# Substitutions in a minibinder against a SUKH-3 domain protein

The target is a SUKH-3 domain containing protein from Streptomycetaceae. Its site consists mostly of loops and strands, with aromatic, polar and acidic side chains. All structures and binding outcomes here are computed predictions, and none comes from an assay.

Target sequence: MKSPPPQEKLDEWLRANGWYPGRENADEAGRLIAIRVNNSKDQGFPLRPWDEVFRFVSSFVGLEFPVPLAPERKFRADPTFGYDGDAELIVELAENLGQRLFPVGWETSENGIVLLDETGRYFYLHHTGAYFLGKNESQALSSLMTGDQEDAEDYYA

Starting binder, 94 residues: MSVKIEVRYKNGLLVAVAINNVVVVRKGKRVPSPTEEEAEYLLSKGVKAKPVKFTNGGYDLILENVKPDMTEEEYLEIIRELDRLLEEFERRRR

Structure prediction before any mutation:
């Protein structure tokens, strides 16, 4: 429960759902990220992506990653998912963390937004609050696989 | 502290999420967010909630009758009532 799964289990999960090392779709990632950038500007709270945002989305876009013990719950690397007013909340969380944030995906059963910060940390924004997923990609994917989360306040600057 | 219910997963199931006076998932069941039809049903039955509409057309409901000073028992009663209404909705569709 509280221990992360072994790397082998994470690798099996990723590959069972179509991911492989070196996978990329930069054109689709760029298209989706641009949609989200424009959306955030329209909301009045522009968000700006950086190289790691493009790399993450390029690597995972187009795939679904069902939680093994609850497969109706899925992670998707689609940065366009959101709701009215979410850009302001993302900026507020970014200010609390002292780092820029950009959406890199979402979880389908709770409608939570997965966010990446400039130091490689991953967060989960739900309209009920913010949570920490991991200090890097592997930890974040492991958290999405198991559904484990921490309160984001423990990581405020 | 009285209304802070942590996000918990057991065997891949979301058990409870109620943080800062908002409940969005049902305790004790495998639960996606409500469908549009489920959300409309709950609102039609008098559930006091604010809808959150997502870019893909999905919904969540932010319950307005959950307060920071609410006891855990009072909170759980609200969750049980939502579950009962959704079970009623499923029966009516069958």
């Amino acid at each position: 429960m509280k221990s992360p799964p072994p790397q082998e289990k994470l690798d099996e999960w990723l590959r069972a759902n179509g991911w492989y090392p070196g996978r990329e779709n930069a054109d689709e990632a760029g298209r989706l990220i641009a949609i989200r950038v424009n959306n955030s500007k329209d909301q009045g709270f522009p968000l700006r992506p950086w190289d790691e945002v493009f790399r993450f989305v390029s690597s995972f876009v187009g795939l679904e990653f069902p939680v093994p013990l609850a497969p109706e719950r899925k992670f998707r690397a689609d940065p366009t998912f959101g709701y009215d007013g979410d850009a302001e909340l993302i900026v507020e969380l970014a200010e609390n963390l002292g780092q820029r944030l950009f959406p890199v995906g979402w979880e389908t059963s709770e409608n939570g937004i997965v966010l990446l910060d400039e130091t490689g940390r991953y967060f989960y924004l739900h309209h009920t609050g913010a949570y920490f997923l991991g200090k890097n990609e592997s930890q974040a994917l492991s958290s999405l696989m198991t559904g484990d989360q921490e309160d984001a306040e423990d990581y405020y600057a | 502290m009285s209304v802070k219910i942590e996000v918990r997963y057991k065997n891949g199931l979301l058990v409870a999420v109620a943080i800062n006076n908002v409940v969005v998932v049902r305790k004790g069941k495998r639960v996606p967010s409500p469908t549009e039809e489920e959300a409309e049903y709950l609102l039609s039955k008098g559930v006091k909630a604010k809808p959150v509409k997502f870019t893909n057309g999905g919904y969540d409901l932010i319950l307005e009758n959950v307060k920071p000073d609410m006891t855990e028992e009072e909170y759980l009663e609200i969750i049980r009532e939502l579950d009962r209404l959704l079970e009623e909705f499923e029966r009516r569709r069958r």

Initially, binder V52, F54, N56, D60 and I62 cover a patch formed by target F81, Y83, N111 and H127. Binder T55 hydrogen-bonds to the backbone of target T80 and G82, and binder S33 to target S109 and N111. Each design substitutes binder residues in the reference, the best design so far.

## Design 1: R30→L

R30→L leaves the binder's predicted hold on the target tighter than at the start. Neither side chain makes a steady contact, but the pose shifts: binder R26 and K29 now rest on target T128, and binder K27 forms a salt bridge with target D151. The benefit therefore appears indirect. This design becomes the reference.

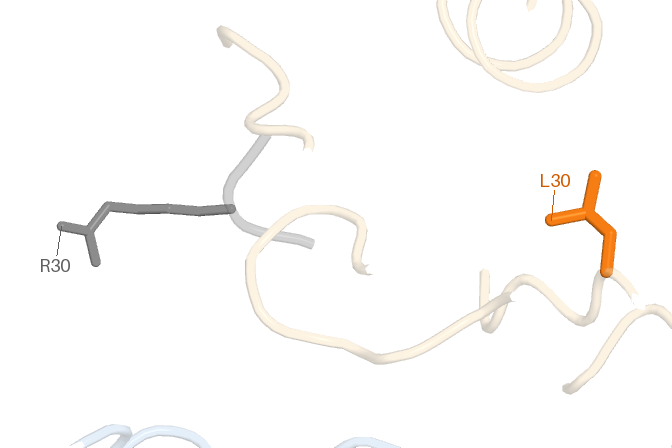
R30→L, with the old binder laid onto the new pose, the old side chain gray and the new orange; target residues, blue in close-ups, are too distant to appear. The close-ups each come from a single predicted structure, whose polar contacts are dashed; some don't hold up in repeat predictions, and the text doesn't count them.

## Design 2: L14→R + V52→T + F54→M

With L14→R + V52→T + F54→M, predicted affinity falls sharply, and no reliable pose emerges. In the reference, binder L14 has no steady contact, while V52 and F54 lie against the target's aromatic patch. Disturbed packing there could be responsible, but the three effects cannot be separated. The reference stands.

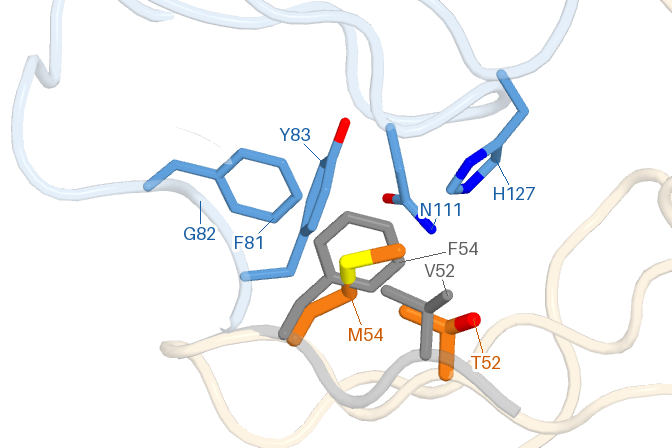
F54→M and V52→T beside target F81, G82, Y83, N111 and H127.

## Design 3: P34→A + F54→M

The binder bearing P34→A + F54→M is predicted to engage the target far more tightly than the reference does. Binder M54 keeps phenylalanine's contacts with target F81, Y83 and N111 and adds H127, suggesting that a flexible hydrophobic chain fits well. Binder D60 gains packing against target N111, while binder T55 loses its bond to target T80. Position 34 has no steady contact before or after, although removing proline may relax its strand. Both substitutions are carried forward.

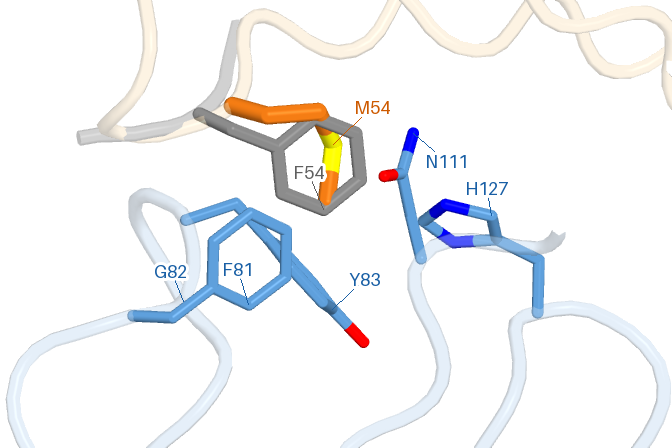
F54→M among target F81, G82, Y83, N111 and H127.

## Design 4: V7→R + L14→R + V22→S

V7→R + L14→R + V22→S tightens the modelled hold. Two previously unengaged strand positions now form salt bridges: binder R7 with target D148, and binder R14 with target E110, despite the nearby positive charge of target R73. R7 also meets target G147 and bonds to the T146 backbone. Binder position 22 trades packing against target S109 for a hydrogen bond to its backbone, and binder Y9 gains a bond to target E110. Charge pairing plausibly contributes, though no substitution is isolated. All three enter the reference.

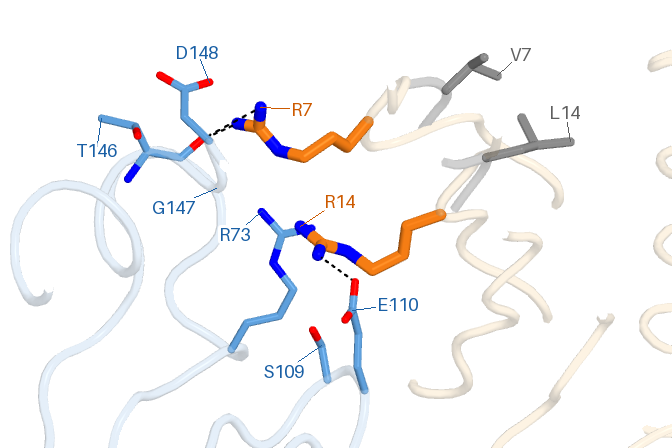
V7→R and L14→R with target R73, S109, E110, T146, G147 and D148.

## Design 5: I19→G

When I19→G is introduced, computed affinity stays about the same. This loop position has no steady target contact with either residue. Binder R14 gains a salt bridge to target E107 and binder M54 regains contact with target H127, without evident benefit. The reference keeps I19.

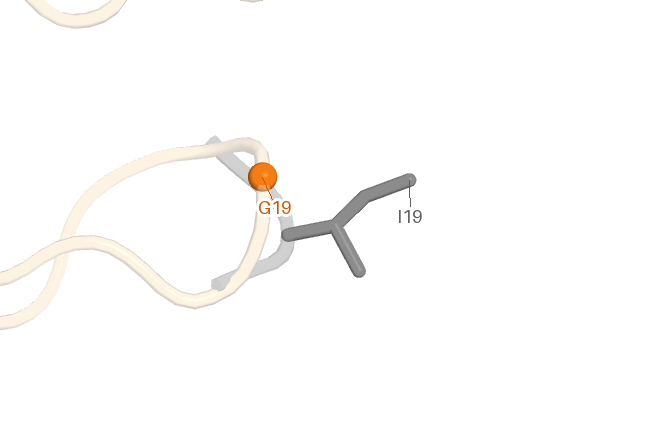
I19→G, with no target residue near enough to draw.

## Design 6: N11→H + M54→L + T55→H

The binder bearing N11→H + M54→L + T55→H is expected to engage less tightly than the reference. Binder H11 reaches target Y131, and binder H55 keeps the backbone pairing with target G82 while adding Y83. Binder L54, however, touches only target N111, giving up F81 and Y83. That loss may outweigh the new contacts, including several gained elsewhere. None of the substitutions is kept.

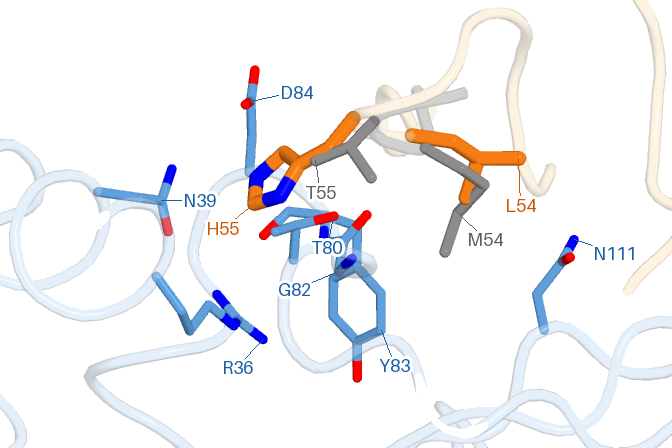
T55→H and M54→L with target residues including T80, G82, Y83, D84 and N111.

## Design 7: V24→F

V24→F leaves the predicted hold much looser. Like valine, binder F24 sits against target E110 and H126, and it also reaches Y131, but binder Y9 loses its bond to target E110. These contacts hardly explain so large a drop; the ring may be too bulky for the space. V24 stays.

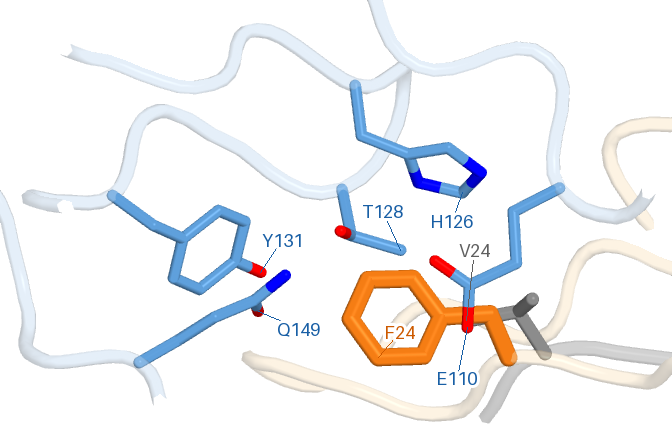
V24→F beside target E110, H126, T128, Y131 and Q149.

## Design 8: T55→A + D60→N

With T55→A + D60→N, predicted affinity drops steeply, and the binder cannot be placed with confidence. In the reference, binder T55 bonds to and rests on target G82, while binder D60 hydrogen-bonds to target N111 and H127. Alanine lacks threonine's hydroxyl and branching, which may unsettle the loop, but neither change is tested alone. The reference is unchanged.

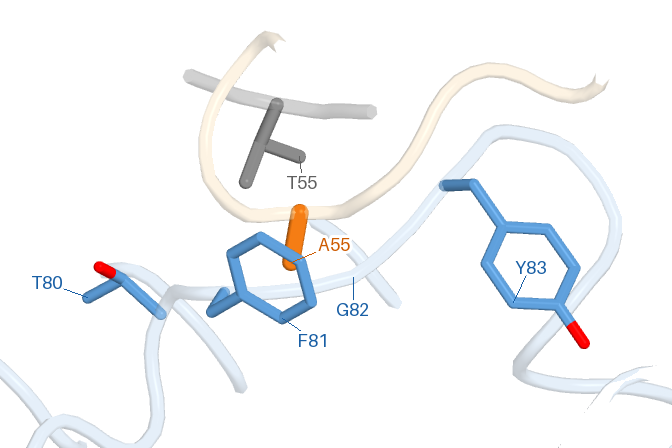
T55→A, laid onto the earlier pose, with target T80, F81, G82 and Y83.

## Design 9: R7→S + S22→Q + K27→L

The binder bearing R7→S + S22→Q + K27→L is modelled as engaging far less tightly. Binder S7 and Q22 make no lasting contacts, and position 27 leaves target Y131 for T128 as the pose shifts. The salt bridges to target D148 and D151 both disappear, a likely cost that a new bridge from binder R26 to target E110 does not offset. The design is set aside.

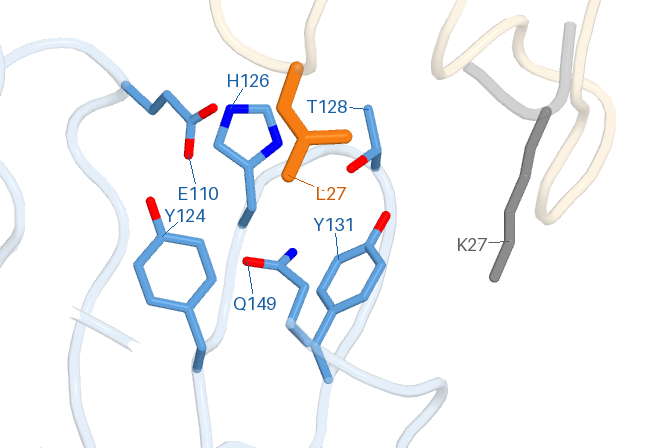
K27→L, with the old binder laid onto the new pose, near target residues including H126, T128, Y131 and Q149.

## Design 10: R26→I + M54→G + T55→E

R26→I + M54→G + T55→E greatly loosens the computed hold and yields no dependable pose. In the reference, binder R26 lies on target T128 and Y131 and hydrogen-bonds to Q149. Isoleucine has no polar group to offer, glycine removes the side chain covering target F81 and Y83, and glutamate brings charge beside target G82. Any of these could contribute, and none is retained.

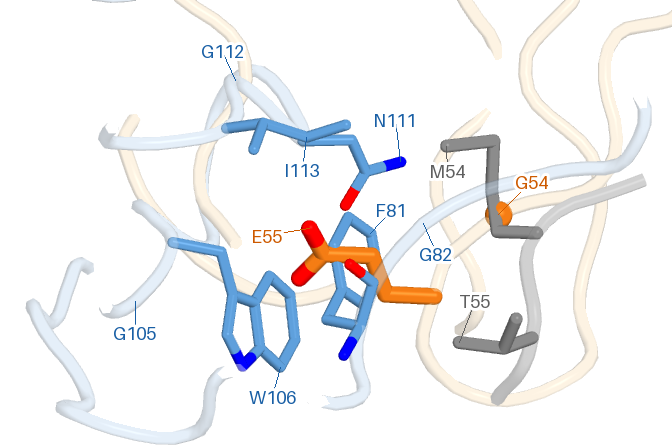
M54→G and T55→E, laid onto the earlier pose, with target residues including F81, G82, W106 and N111.

## Design 11: V24→H + N56→I

When V24→H + N56→I enters the binder, expected affinity falls far below that of the reference, which stays in place. No trustworthy pose is available to show new contacts. Histidine may crowd target E110 and H126, as phenylalanine at this position might, but altering binder N56, which leans on target F81, could also matter.

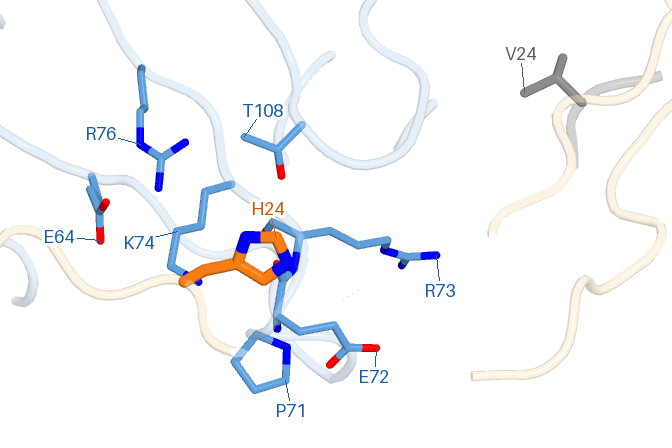
V24→H, laid onto the earlier pose, with target residues including P71, E72, R73 and T108.

## Design 12: Y9→F + V52→E + D60→F

The binder bearing Y9→F + V52→E + D60→F is predicted to engage much less tightly, in a shifted pose. Binder F9 lacks the hydroxyl for bonding to target E110. Binder E52 bonds to target H127 but gives up valine's packing there and on Y83. Binder F60 lies against target Y83, N111 and H127 without aspartate's hydrogen bonds. Exchanging polar and nonpolar groups seems to mismatch this surface, and the design is dropped.

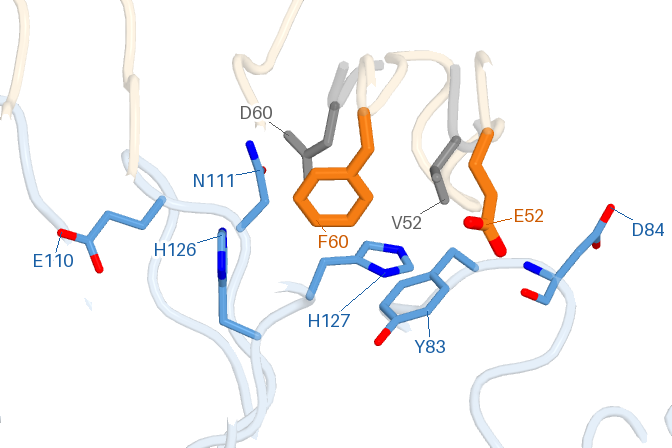
D60→F and V52→E with target Y83, D84, E110, N111, H126 and H127.

## Design 13: V24→G + K27→Q + K53→A

V24→G + K27→Q + K53→A leaves the modelled hold far looser. Binder G24 loses the packing against target E110 and H126, and neutral Q27 only grazes target Y131 and D151. Binder position 53 is peripheral both before and after. The pose shifts, plausibly because packing and a salt bridge vanish together. The reference is retained.

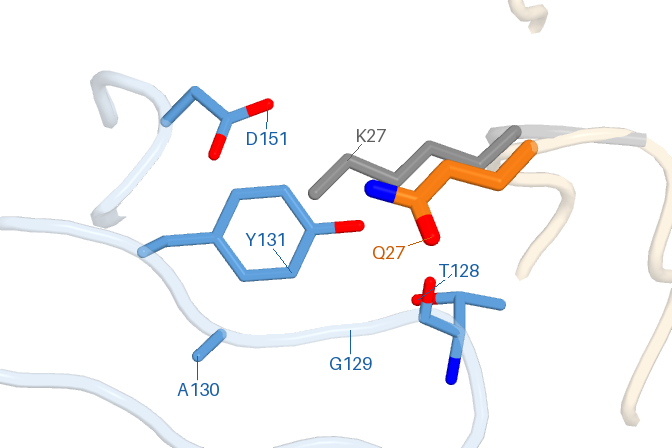
K27→Q near target T128, G129, A130, Y131 and D151.

## Design 14: S22→V + D60→N + E87→K

With S22→V + D60→N + E87→K, predicted affinity rises. Binder N60 keeps the bonds to target N111 and H127 and adds one to the E110 backbone, consistent with an amide that donates as well as accepts. This suggests that T55→A was the main liability in design 8, although the backgrounds differ. The restored binder V22 only brushes target S109 and E110, binder S33 regains a bond to target S109, and helical K87 makes no steady contact. The three share the credit and are carried forward.

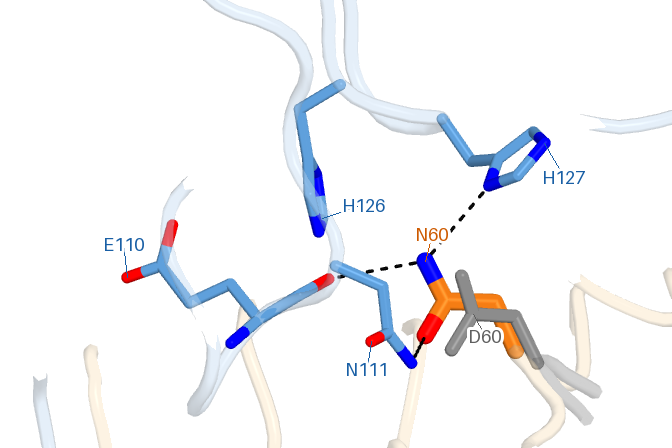
D60→N with target E110, N111, H126 and H127.

## Design 15: K29→W + S33→T + I62→V

The binder bearing K29→W + S33→T + I62→V is computed to engage less tightly than the reference. Binder W29 and V62 preserve contact with target T128 and H127, respectively. Binder T33 rests on target E110 instead of bonding to S109, and binder K27 loses its bond to target A130. These lost bonds to the target backbone may explain the decline. The design is not adopted.

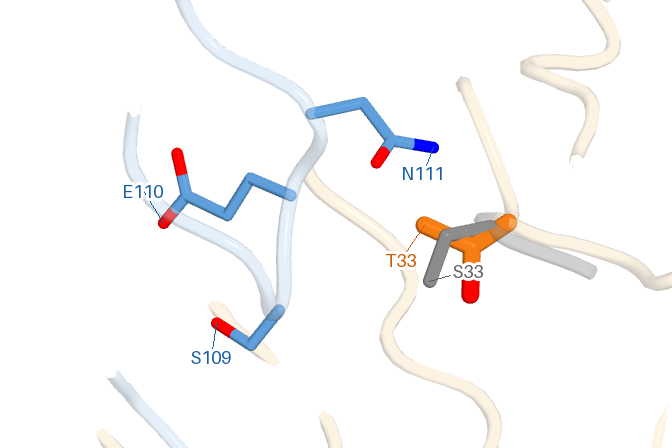
S33→T beside target S109, E110 and N111.

## Design 16: K27→R + K53→D + N60→T

K27→R + K53→D + N60→T makes the predicted hold much looser, with no credible pose. Arginine preserves the charge that pairs with target D151, whereas aspartate reverses a charge at the interface's edge. Threonine may be too short to reproduce binder N60's bonds to target E110, N111 and H127. The cause is unresolved, and the reference stands.

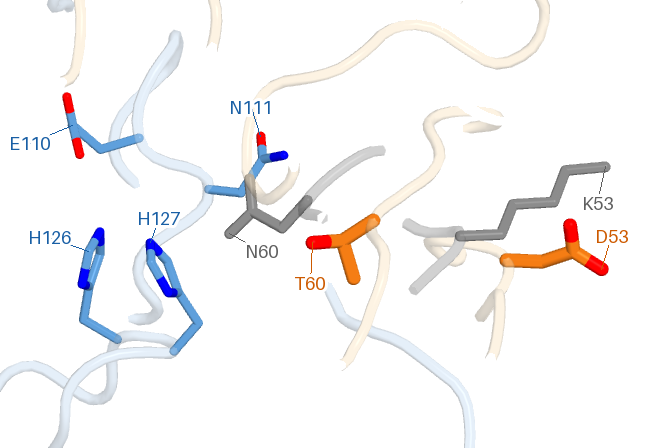
N60→T and K53→D with target E110, N111, H126 and H127.

## The best design and what the target favors

Design 14 is the best overall, with a confidently modelled interface and far better predicted binding than the start. It carries V7→R + L14→R + R30→L + P34→A + F54→M + D60→N + E87→K.

Final sequence: MSVKIERRYKNGLRVAVAINNVVVVRKGKLVPSATEEEAEYLLSKGVKAKPVKMTNGGYNLILENVKPDMTEEEYLEIIRELDRLLKEFERRRR

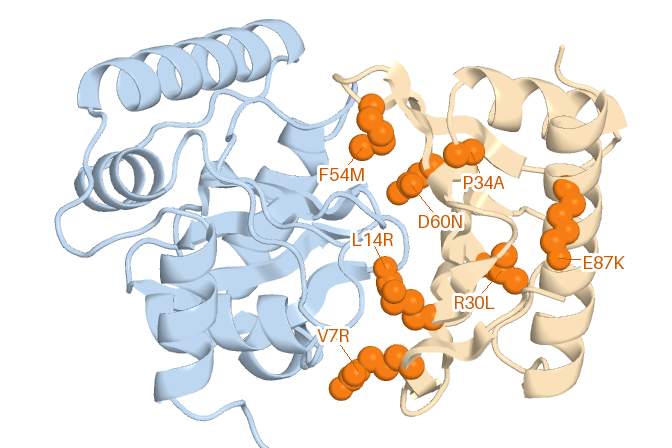
The final complex, with the target pale blue, the binder pale orange and side chains that differ from the start as orange spheres.

Most substitutions come in groups, so preferences at single positions are largely inferred. The predictions favor hydrophobic binder residues V52, M54 and I62 over the patch of target F81, Y83 and H127. Around it, they favor compact hydrogen-bonding residues: binder T55 at target G82, binder S33 at target S109, and binder N60 at target E110, N111 and H127. Long, positive side chains suit the acidic positions, with binder R7, R14 and K27 pairing with target D148, E110 and D151, respectively, while binder R26 spans target T128, Y131 and Q149.

Binder position 24 does best as valine; phenylalanine alone is enough to weaken predicted binding greatly. The predictions also disfavor designs that remove the charges at binder 7 or 27, make 52 polar, put leucine or glycine at 54, replace T55, or put phenylalanine or threonine at 60.